Editing an antibody against a Clostridiaceae protein

Our target was a putative Se/S carrier protein-like domain-containing protein from Clostridiaceae, or possibly one domain of it. Its site combined a helix face with neighbouring strands. Every structure and effect on binding here was a prediction, presumably reasonable but never measured.

The target: MEEKYLAVFASYTHTSMLNRKLRDMKVESEIISTPSKISVGCSRSVKFNASDYNTVIQIINQNNLSCRGIFGKVTYKGYITYVFV

The starting antibody Fv: VH: DVQLQESGPSLVKPSQTLSLTCSVTGDSITNNLWSWIRKFPGNRLEYMGFVLYIGITGYNPSLKSRISITRDTSKNQYYLDLNSVTTEDTATYYCANLNRDYWGQGTLVTVSA VL: DIVLTQSPATLSVTPGNSVSLSCRASQSIKSALHWYQQKSHESPRLLIKYVSLLESGIPSRFSGSGSGTDFTLSINSVETEDFGMYFCQQKSITHSTFGGGTKLEIK

Predicted starting complex, target first:
Amino acid sequence: MEEKYLAVFASYTHTSMLNRKLRDMKVESEIISTPSKISVGCSRSVKFNASDYNTVIQIINQNNLSCRGIFGKVTYKGYITYVFV
Amino acid sequence: DVQLQESGPSLVKPSQTLSLTCSVTGDSITNNLWSWIRKFPGNRLEYMGFVLYIGITGYNPSLKSRISITRDTSKNQYYLDLNSVTTEDTATYYCANLNRDYWGQGTLVTVSA
Amino acid sequence: DIVLTQSPATLSVTPGNSVSLSCRASQSIKSALHWYQQKSHESPRLLIKYVSLLESGIPSRFSGSGSGTDFTLSINSVETEDFGMYFCQQKSITHSTFGGGTKLEIK
Repeated sequence: MEEKYLAVFASYTHTSMLNRKLRDMKVESEIISTPSKISVGCSRSVKFNASDYNTVIQIINQNNLSCRGIFGKVTYKGYITYVFV
Repeated sequence: DVQLQESGPSLVKPSQTLSLTCSVTGDSITNNLWSWIRKFPGNRLEYMGFVLYIGITGYNPSLKSRISITRDTSKNQYYLDLNSVTTEDTATYYCANLNRDYWGQGTLVTVSA
Repeated sequence: DIVLTQSPATLSVTPGNSVSLSCRASQSIKSALHWYQQKSHESPRLLIKYVSLLESGIPSRFSGSGSGTDFTLSINSVETEDFGMYFCQQKSITHSTFGGGTKLEIK
């Protein structure tokens, strides 16, 4: 089972661009509703596998995407929170 | 809109416990994780550890035996306890939320006999 | 444990000149490398995240580059307000490591 990260952007255009580039590369990704506890950026985010972190960072940097942050999901006794990484 | 404020003694004797409070206004400490960071006289920064609102903590291994970070969600505060201090613990202590780049102003704590 | 070594420890520069600050990791890191600035009597602030992504409100004269173990913060045409401490940071979900810092001072 692979841990998931969320990439949060300033705009839906950048969210969509990251998702498309990842899927063109056959990297698993999904656009989801941004959790309300992540109170920055677009209401849509890209969910991706933690093992693909470097690939996501490279796409963000190469395309100068306005990333508000990448967040790791933390689950403890049924509670969920998100941590900027 | 968010403010973090450190409070506590500015002078602590060796072997005692250094105890600090971070008071948070403008955001709830039930969001994100909340950290303590210190800056030594030589300008080196050290990440000390964090607490999540539900009580999960993570500590710098170099401090693991001496550090405790706790919170009180009803007061919107979190705390640092550092046991058995020495003069090497003299530093400016910051509370911070690194998810949002929120920092307190820092409080200098001197450990001296 | 990842150790971040910053060099030089002190860098003296005349305003208007450009500088590069080095951060080297003890092992390869996965681009979770951030840069902070701390001016005298101020709290640190985030400058650059994810190696090269400027934080909102940070002047474009700041830039970041690097990968693996070697990372660089560059300041093009240093201004007087840029003097102070610079720290690199490697961050995971539960832990963070700062470099030893580079002091940027007027020549």

Numbering is sequential along each chain. Antibody residues are marked heavy or light, and the rest are the target's.

1. We began with heavy Y53E and light A32L/L33V/S52N. Heavy Tyr53 lay against Tyr79, light Ala32 grazed Tyr53, light Leu33 had no steady contact, and light Ser52 hydrogen-bonded to Asn61. Relative to the starting design, the predicted interaction was about equally strong, so nothing was kept. Heavy Glu53 formed a salt bridge with Lys37, light Leu32 reached Val85, and light Asn52 still bonded to Asn61. Heavy Arg100 lost its bond to Ser39, so gains and losses may have cancelled.

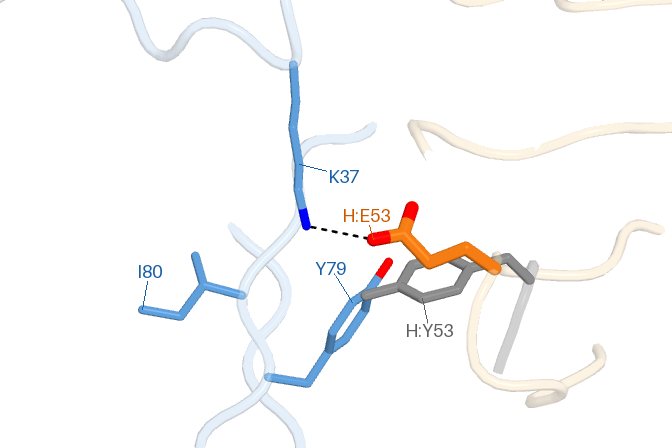
Heavy Y53E beside Lys37 and Tyr79, with the old side chain gray, the new one orange and target residues blue. In every panel, a dashed line is a polar contact in that particular model; the text counts only contacts that most of the models share.

2. Light S52N alone replaced the serine bonded to Asn61. It made the antibody a worse predicted binder. The asparagine now only rested against Asn61; losing the hydrogen bond may have mattered in this setting.

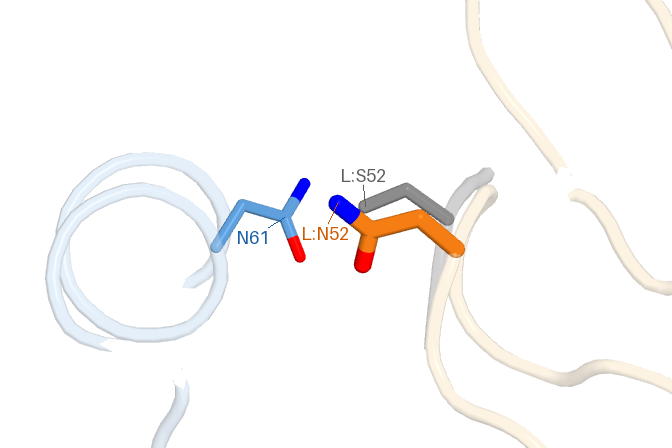
Light S52N beside Asn61.

3. Next came heavy I54T/L98F and light K91N. Heavy Ile54 sat against Tyr76 and Tyr79, heavy Leu98 brushed Phe84, and light Lys91 bonded to the Phe84 backbone. According to the prediction, this variant bound worse than the running best. It could not be placed reliably, leaving the cause unknown.

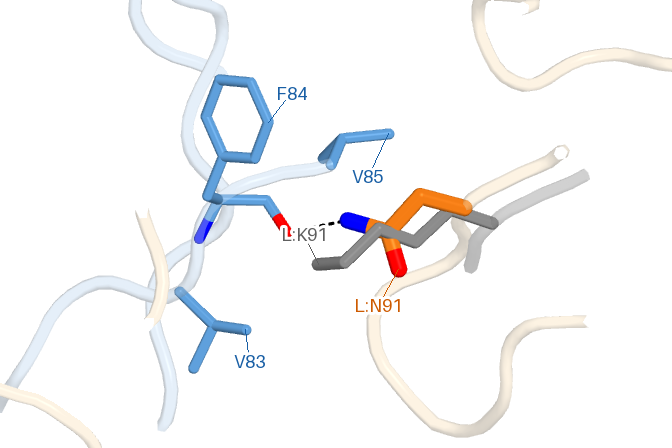
Light K91N near Val83, Phe84 and Val85.

4. Heavy N32T/I54D and light S92R changed that same isoleucine, plus heavy Asn32, which skimmed Thr81 and Tyr82, and light Ser92, which skimmed Val85. Modelled binding decreased sharply. No trustworthy pose emerged, though a carboxylate might be costly to bury against the tyrosines.

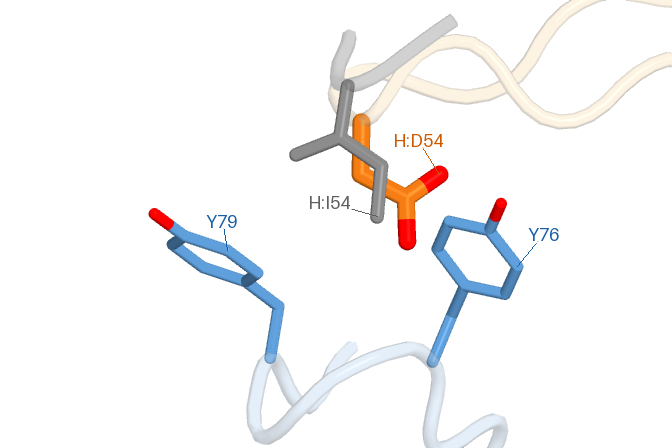
Heavy I54D near Tyr76 and Tyr79, overlaid on the earlier pose.

5. Heavy I56F replaced an isoleucine resting on Tyr76. Following this edit, predicted binding was greatly enhanced, and the variant became the running best. The ring touched both Val74 and Tyr76, while heavy Leu52 met Val83 and some contacts with Phe84 were lost. Broader cover of the hydrophobic strand surface probably helped.

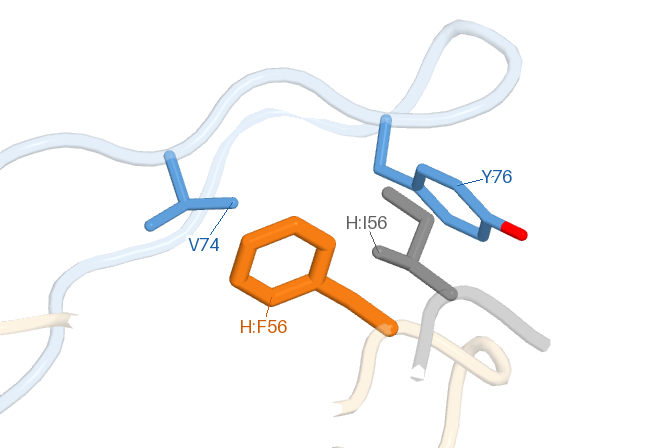
Heavy I56F beside Val74 and Tyr76.

6. Then came heavy L33I/N99L and light Y50R. Heavy Leu33 touched Val83 and heavy Asn99 touched Phe84. Light Tyr50 nestled among Ile57, Ile70, Phe84 and Val85, making backbone hydrogen bonds too. With these edits, the target was expected to be held far more weakly. The pose was uncertain; putting a charge into the tyrosine's largely hydrophobic niche was one plausible cause.

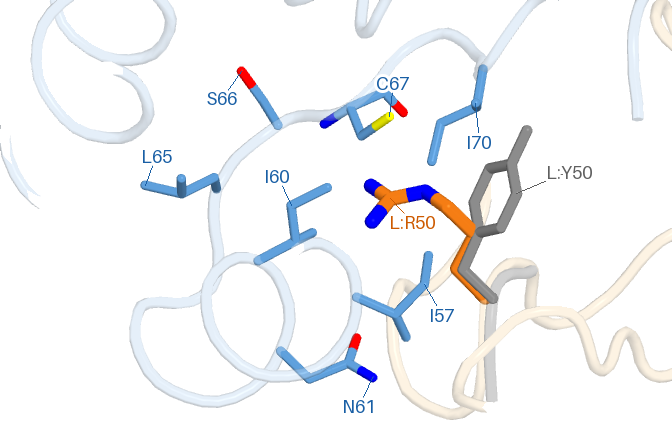
Light Y50R near Ile57, Asn61 and Ile70, overlaid on the earlier pose.

7. Heavy T30A/F56N came with light S31N/S52F. Heavy Thr30 grazed Lys37, heavy Phe56 covered Val74 and Tyr76, light Ser31 grazed Tyr53, and light Ser52 bonded to Asn61. Relative to the running best, the computed interaction was much weaker. Light Asn31 reached Asn54, and light Phe52 lay along Ile57, Gln58 and Asn61, but heavy Asn56 touched only Tyr76. The new helix contacts perhaps could not repay the lost strand packing.

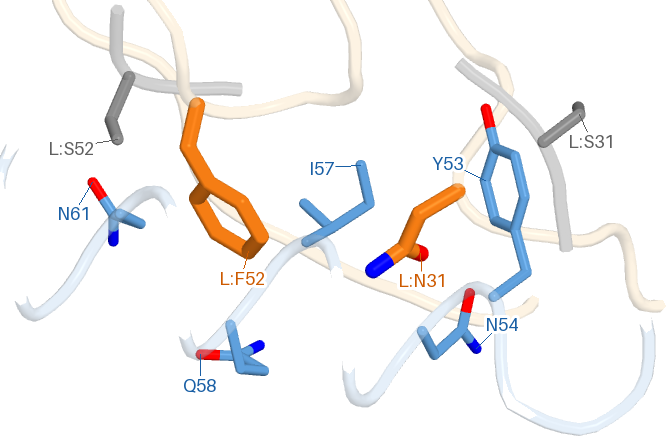
Light S31N/S52F near Asn54, Ile57, Gln58 and Asn61.

8. Heavy I54L/F56I and light S31T/A32L altered the heavy pair covering Val74, Tyr76 and Tyr79, and the light pair beside Tyr53. They made the antibody a far worse predicted binder. Light Thr31 hydrogen-bonded to Tyr53 and Asn54, and light Leu32 reached Val85. However, heavy Leu54 lost Tyr76 and heavy Ile56 lost Val74, which may have outweighed those additions.

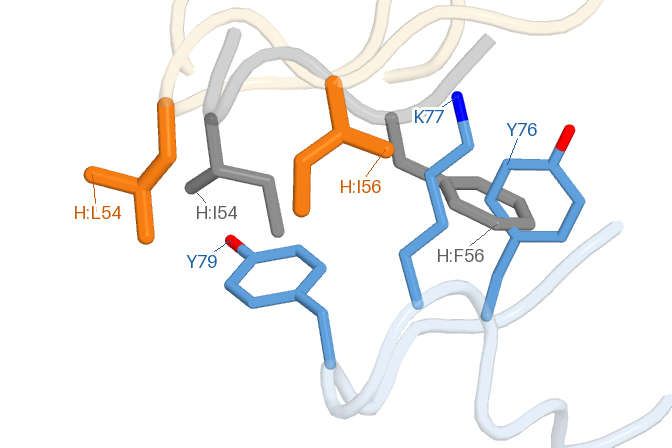
Heavy I54L/F56I near Tyr76 and Tyr79, with the old binder overlaid on the new pose.

9. Heavy L33F/R100Y and light L53F introduced aromatic rings. Heavy Leu33 had touched Val83, heavy Arg100 had brushed Ser39 and Val40, and light Leu53 had touched Ile60. The prediction had this variant binding worse than the running best. The pose shifted: heavy Phe33 met Ile38, Val40 and Phe71, light Phe53 met Gln58 and Asn61, and light Tyr50 lost Phe84. The rings may not have fitted the previous arrangement.

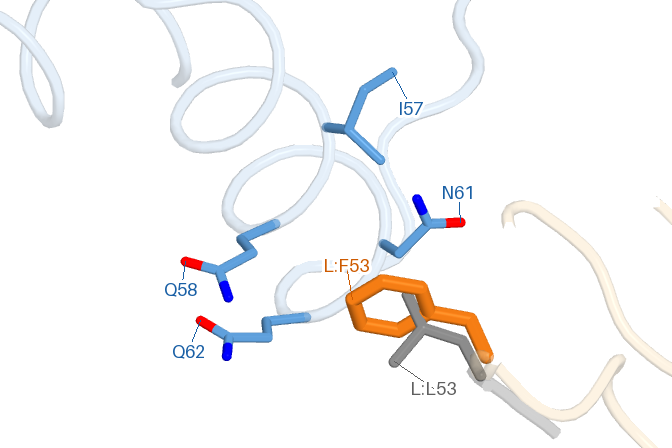
Light L53F near Gln58 and Asn61, with the old binder overlaid on the new pose.

10. Heavy L52I changed a leucine lying on Val83. According to the structural model, it decreased binding. The isoleucine met Tyr79 and Thr81 instead, and light Lys91 lost Val85. Its branching perhaps suited these particular neighbours poorly, but the contacts gave no clear explanation.

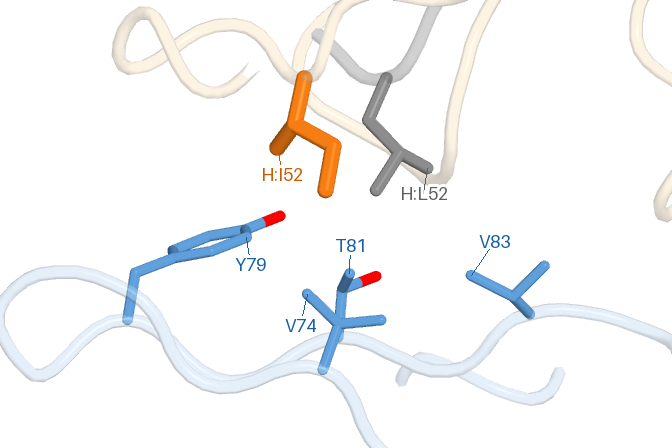
Heavy L52I near Tyr79, Thr81 and Val83.

11. Heavy Y53E/F56G came with light S31L. Heavy Tyr53 now only skimmed Lys37 and Tyr79, heavy Phe56 covered Val74 and Tyr76, and light Ser31 skimmed Tyr53. Following these edits, computed binding was enhanced, giving a new running best. Light Leu31 packed against Asn54 and Ile57, its backbone bonding to Asn54. Heavy Glu53 rested on Tyr79, and heavy Leu52 took up Tyr76. Helix packing and a rearranged heavy loop may together have compensated for the missing ring.

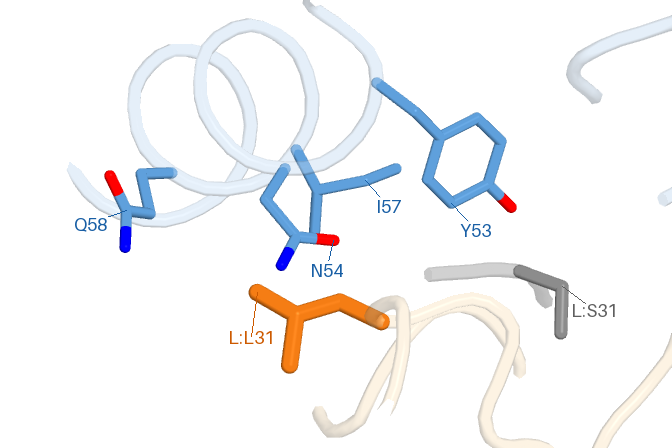
Light S31L near Asn54 and Ile57, with the old binder overlaid on the new pose.

12. Light L31T replaced that leucine on Asn54 and Ile57. With this edit, the target was expected to be held more weakly. The antibody adopted a different pose, with the threonine merely brushing Ser51. This suggested that the longer, nonpolar leucine helped seat the light chain on the helix.

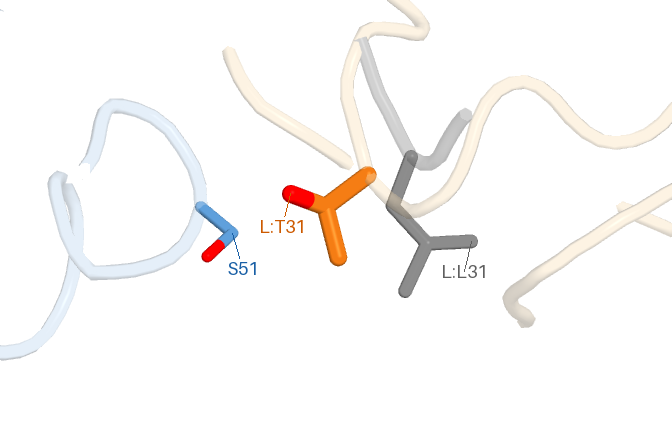
Light L31T near Ser51, with the old binder overlaid on the new pose.

13. Next was light K30R/L31N/H34R/Y50I. Light Lys30 touched Tyr53, light Leu31 lay on the helix, light His34 touched Phe84, and light Tyr50 bridged helix and strands. Relative to the running best, the predicted interaction was far weaker. No dependable pose remained. Removing both the leucine and the tyrosine could have undermined it, but no single edit could be blamed.

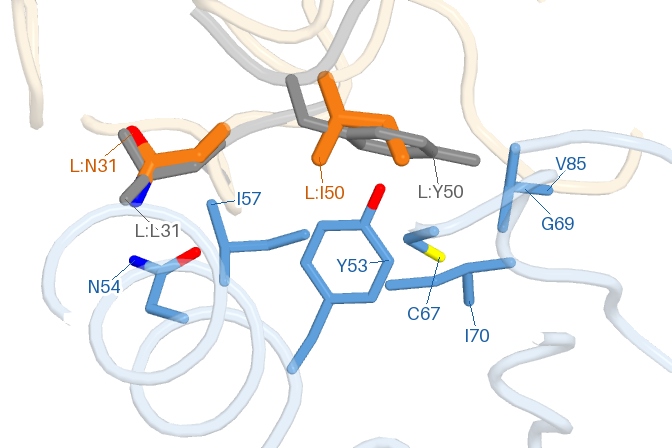
Light L31N/Y50I near Asn54, Ile57 and Ile70, overlaid on the earlier pose.

14. Heavy T30A/I54L/G56I accompanied light L31T. Heavy Thr30 grazed Tyr79, heavy Ile54 touched Tyr76 and Tyr79, heavy Gly56 grazed Tyr76, and light Leu31 met Asn54 and Ile57. The edits made the antibody a much worse predicted binder. Heavy Ile56 reached both tyrosines, but heavy Leu54 kept only Tyr79, light Thr31 scarcely reached Tyr53, and light Lys30 lost it. Poorer helix packing probably contributed again.

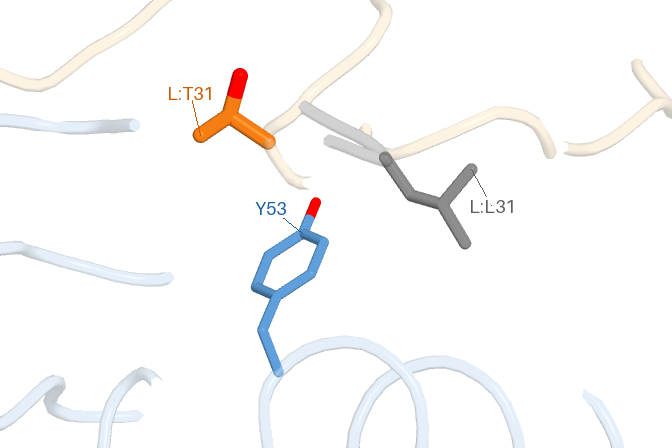
Light L31T near Tyr53, with the old binder overlaid on the new pose.

15. Heavy T30E/L52I/I54G came with light S52M. Heavy Thr30 grazed Tyr79, heavy Leu52 touched Tyr76, heavy Ile54 touched both tyrosines, and light Ser52 bonded to Asn61. According to the prediction, this variant bound better than the running best, which it replaced. Heavy Ile52 packed against Val74 and Thr81, while heavy Glu53 gained a salt bridge to Lys37 and a backbone bond to Thr81. Light Met52 rested on Asn61, and heavy Glu30 made no steady contact. The glycines may have let the loop settle so that isoleucine now fitted, although no edit was isolated here.

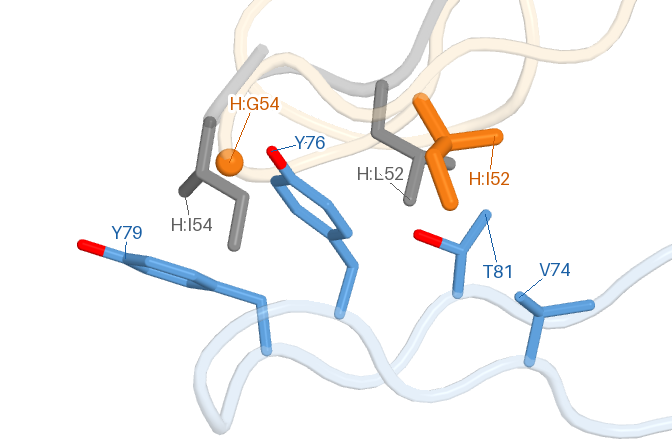
Heavy L52I/I54G near Val74, Tyr76, Tyr79 and Thr81.

16. Light A32L enlarged an alanine lying against Tyr53. According to the structural model, it left binding essentially unaffected, and it was not kept. The leucine also reached Val85, and light His34 bonded to that residue's backbone. There was evidently room, but the added contacts brought no clear benefit.

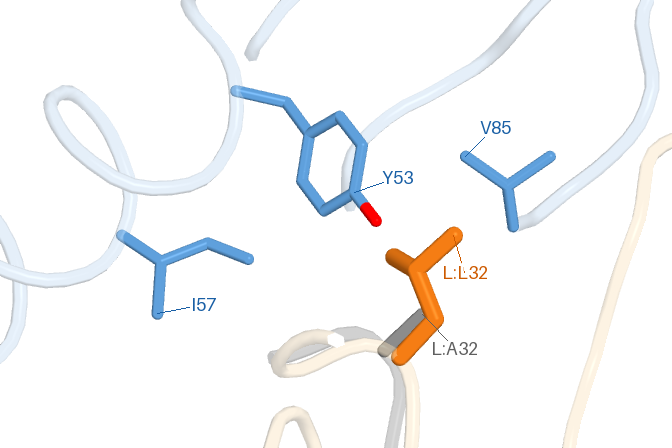
Light A32L near Tyr53, Ile57 and Val85.

The best design was therefore variant 15, carrying heavy T30E/L52I/Y53E/I54G/I56G and light S31L/S52M. It had a confident modelled interface and was predicted to bind far better than the start.

Its sequence: VH: DVQLQESGPSLVKPSQTLSLTCSVTGDSIENNLWSWIRKFPGNRLEYMGFVIEGGGTGYNPSLKSRISITRDTSKNQYYLDLNSVTTEDTATYYCANLNRDYWGQGTLVTVSA VL: DIVLTQSPATLSVTPGNSVSLSCRASQSIKLALHWYQQKSHESPRLLIKYVMLLESGIPSRFSGSGSGTDFTLSINSVETEDFGMYFCQQKSITHSTFGGGTKLEIK

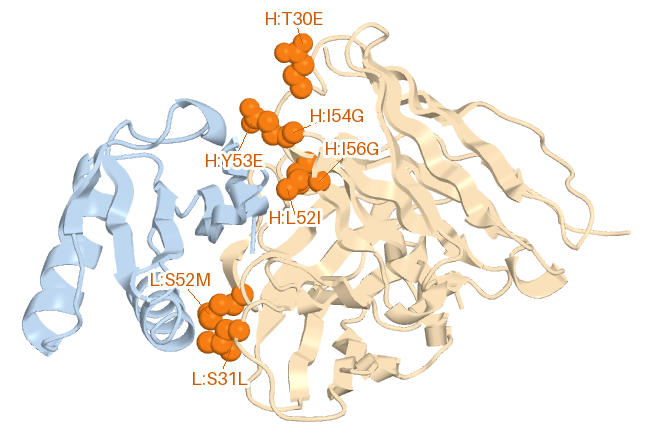
The final complex, with the target pale blue, the binder pale orange and side chains that differ from the start as orange spheres.

So what did this target want? The predictions favored light Tyr50 between helix and strands, and a nonpolar leucine at light 31 against Asn54 and Ile57. Around Val83, Phe84 and Val85, they favored retaining the hydrophobic heavy Leu33 and light Ile93, with heavy Asn99 and light Lys91 bonding to the target's backbone. Light Lys49 did likewise at Cys67 and Arg68. Most of these residues were never tested singly.

On the heavy side, the predictions favored covering Val74, either with heavy Phe56 or with heavy Ile52 in a loop carrying glycines at 54 and 56 and a glutamate at 53 facing Lys37. They disfavored threonine at light 31 and combinations that replaced light Tyr50 or put a polar side chain at heavy 54. Extra bulk alone was no dependable gain, and the same edit could fare differently as its neighbours changed.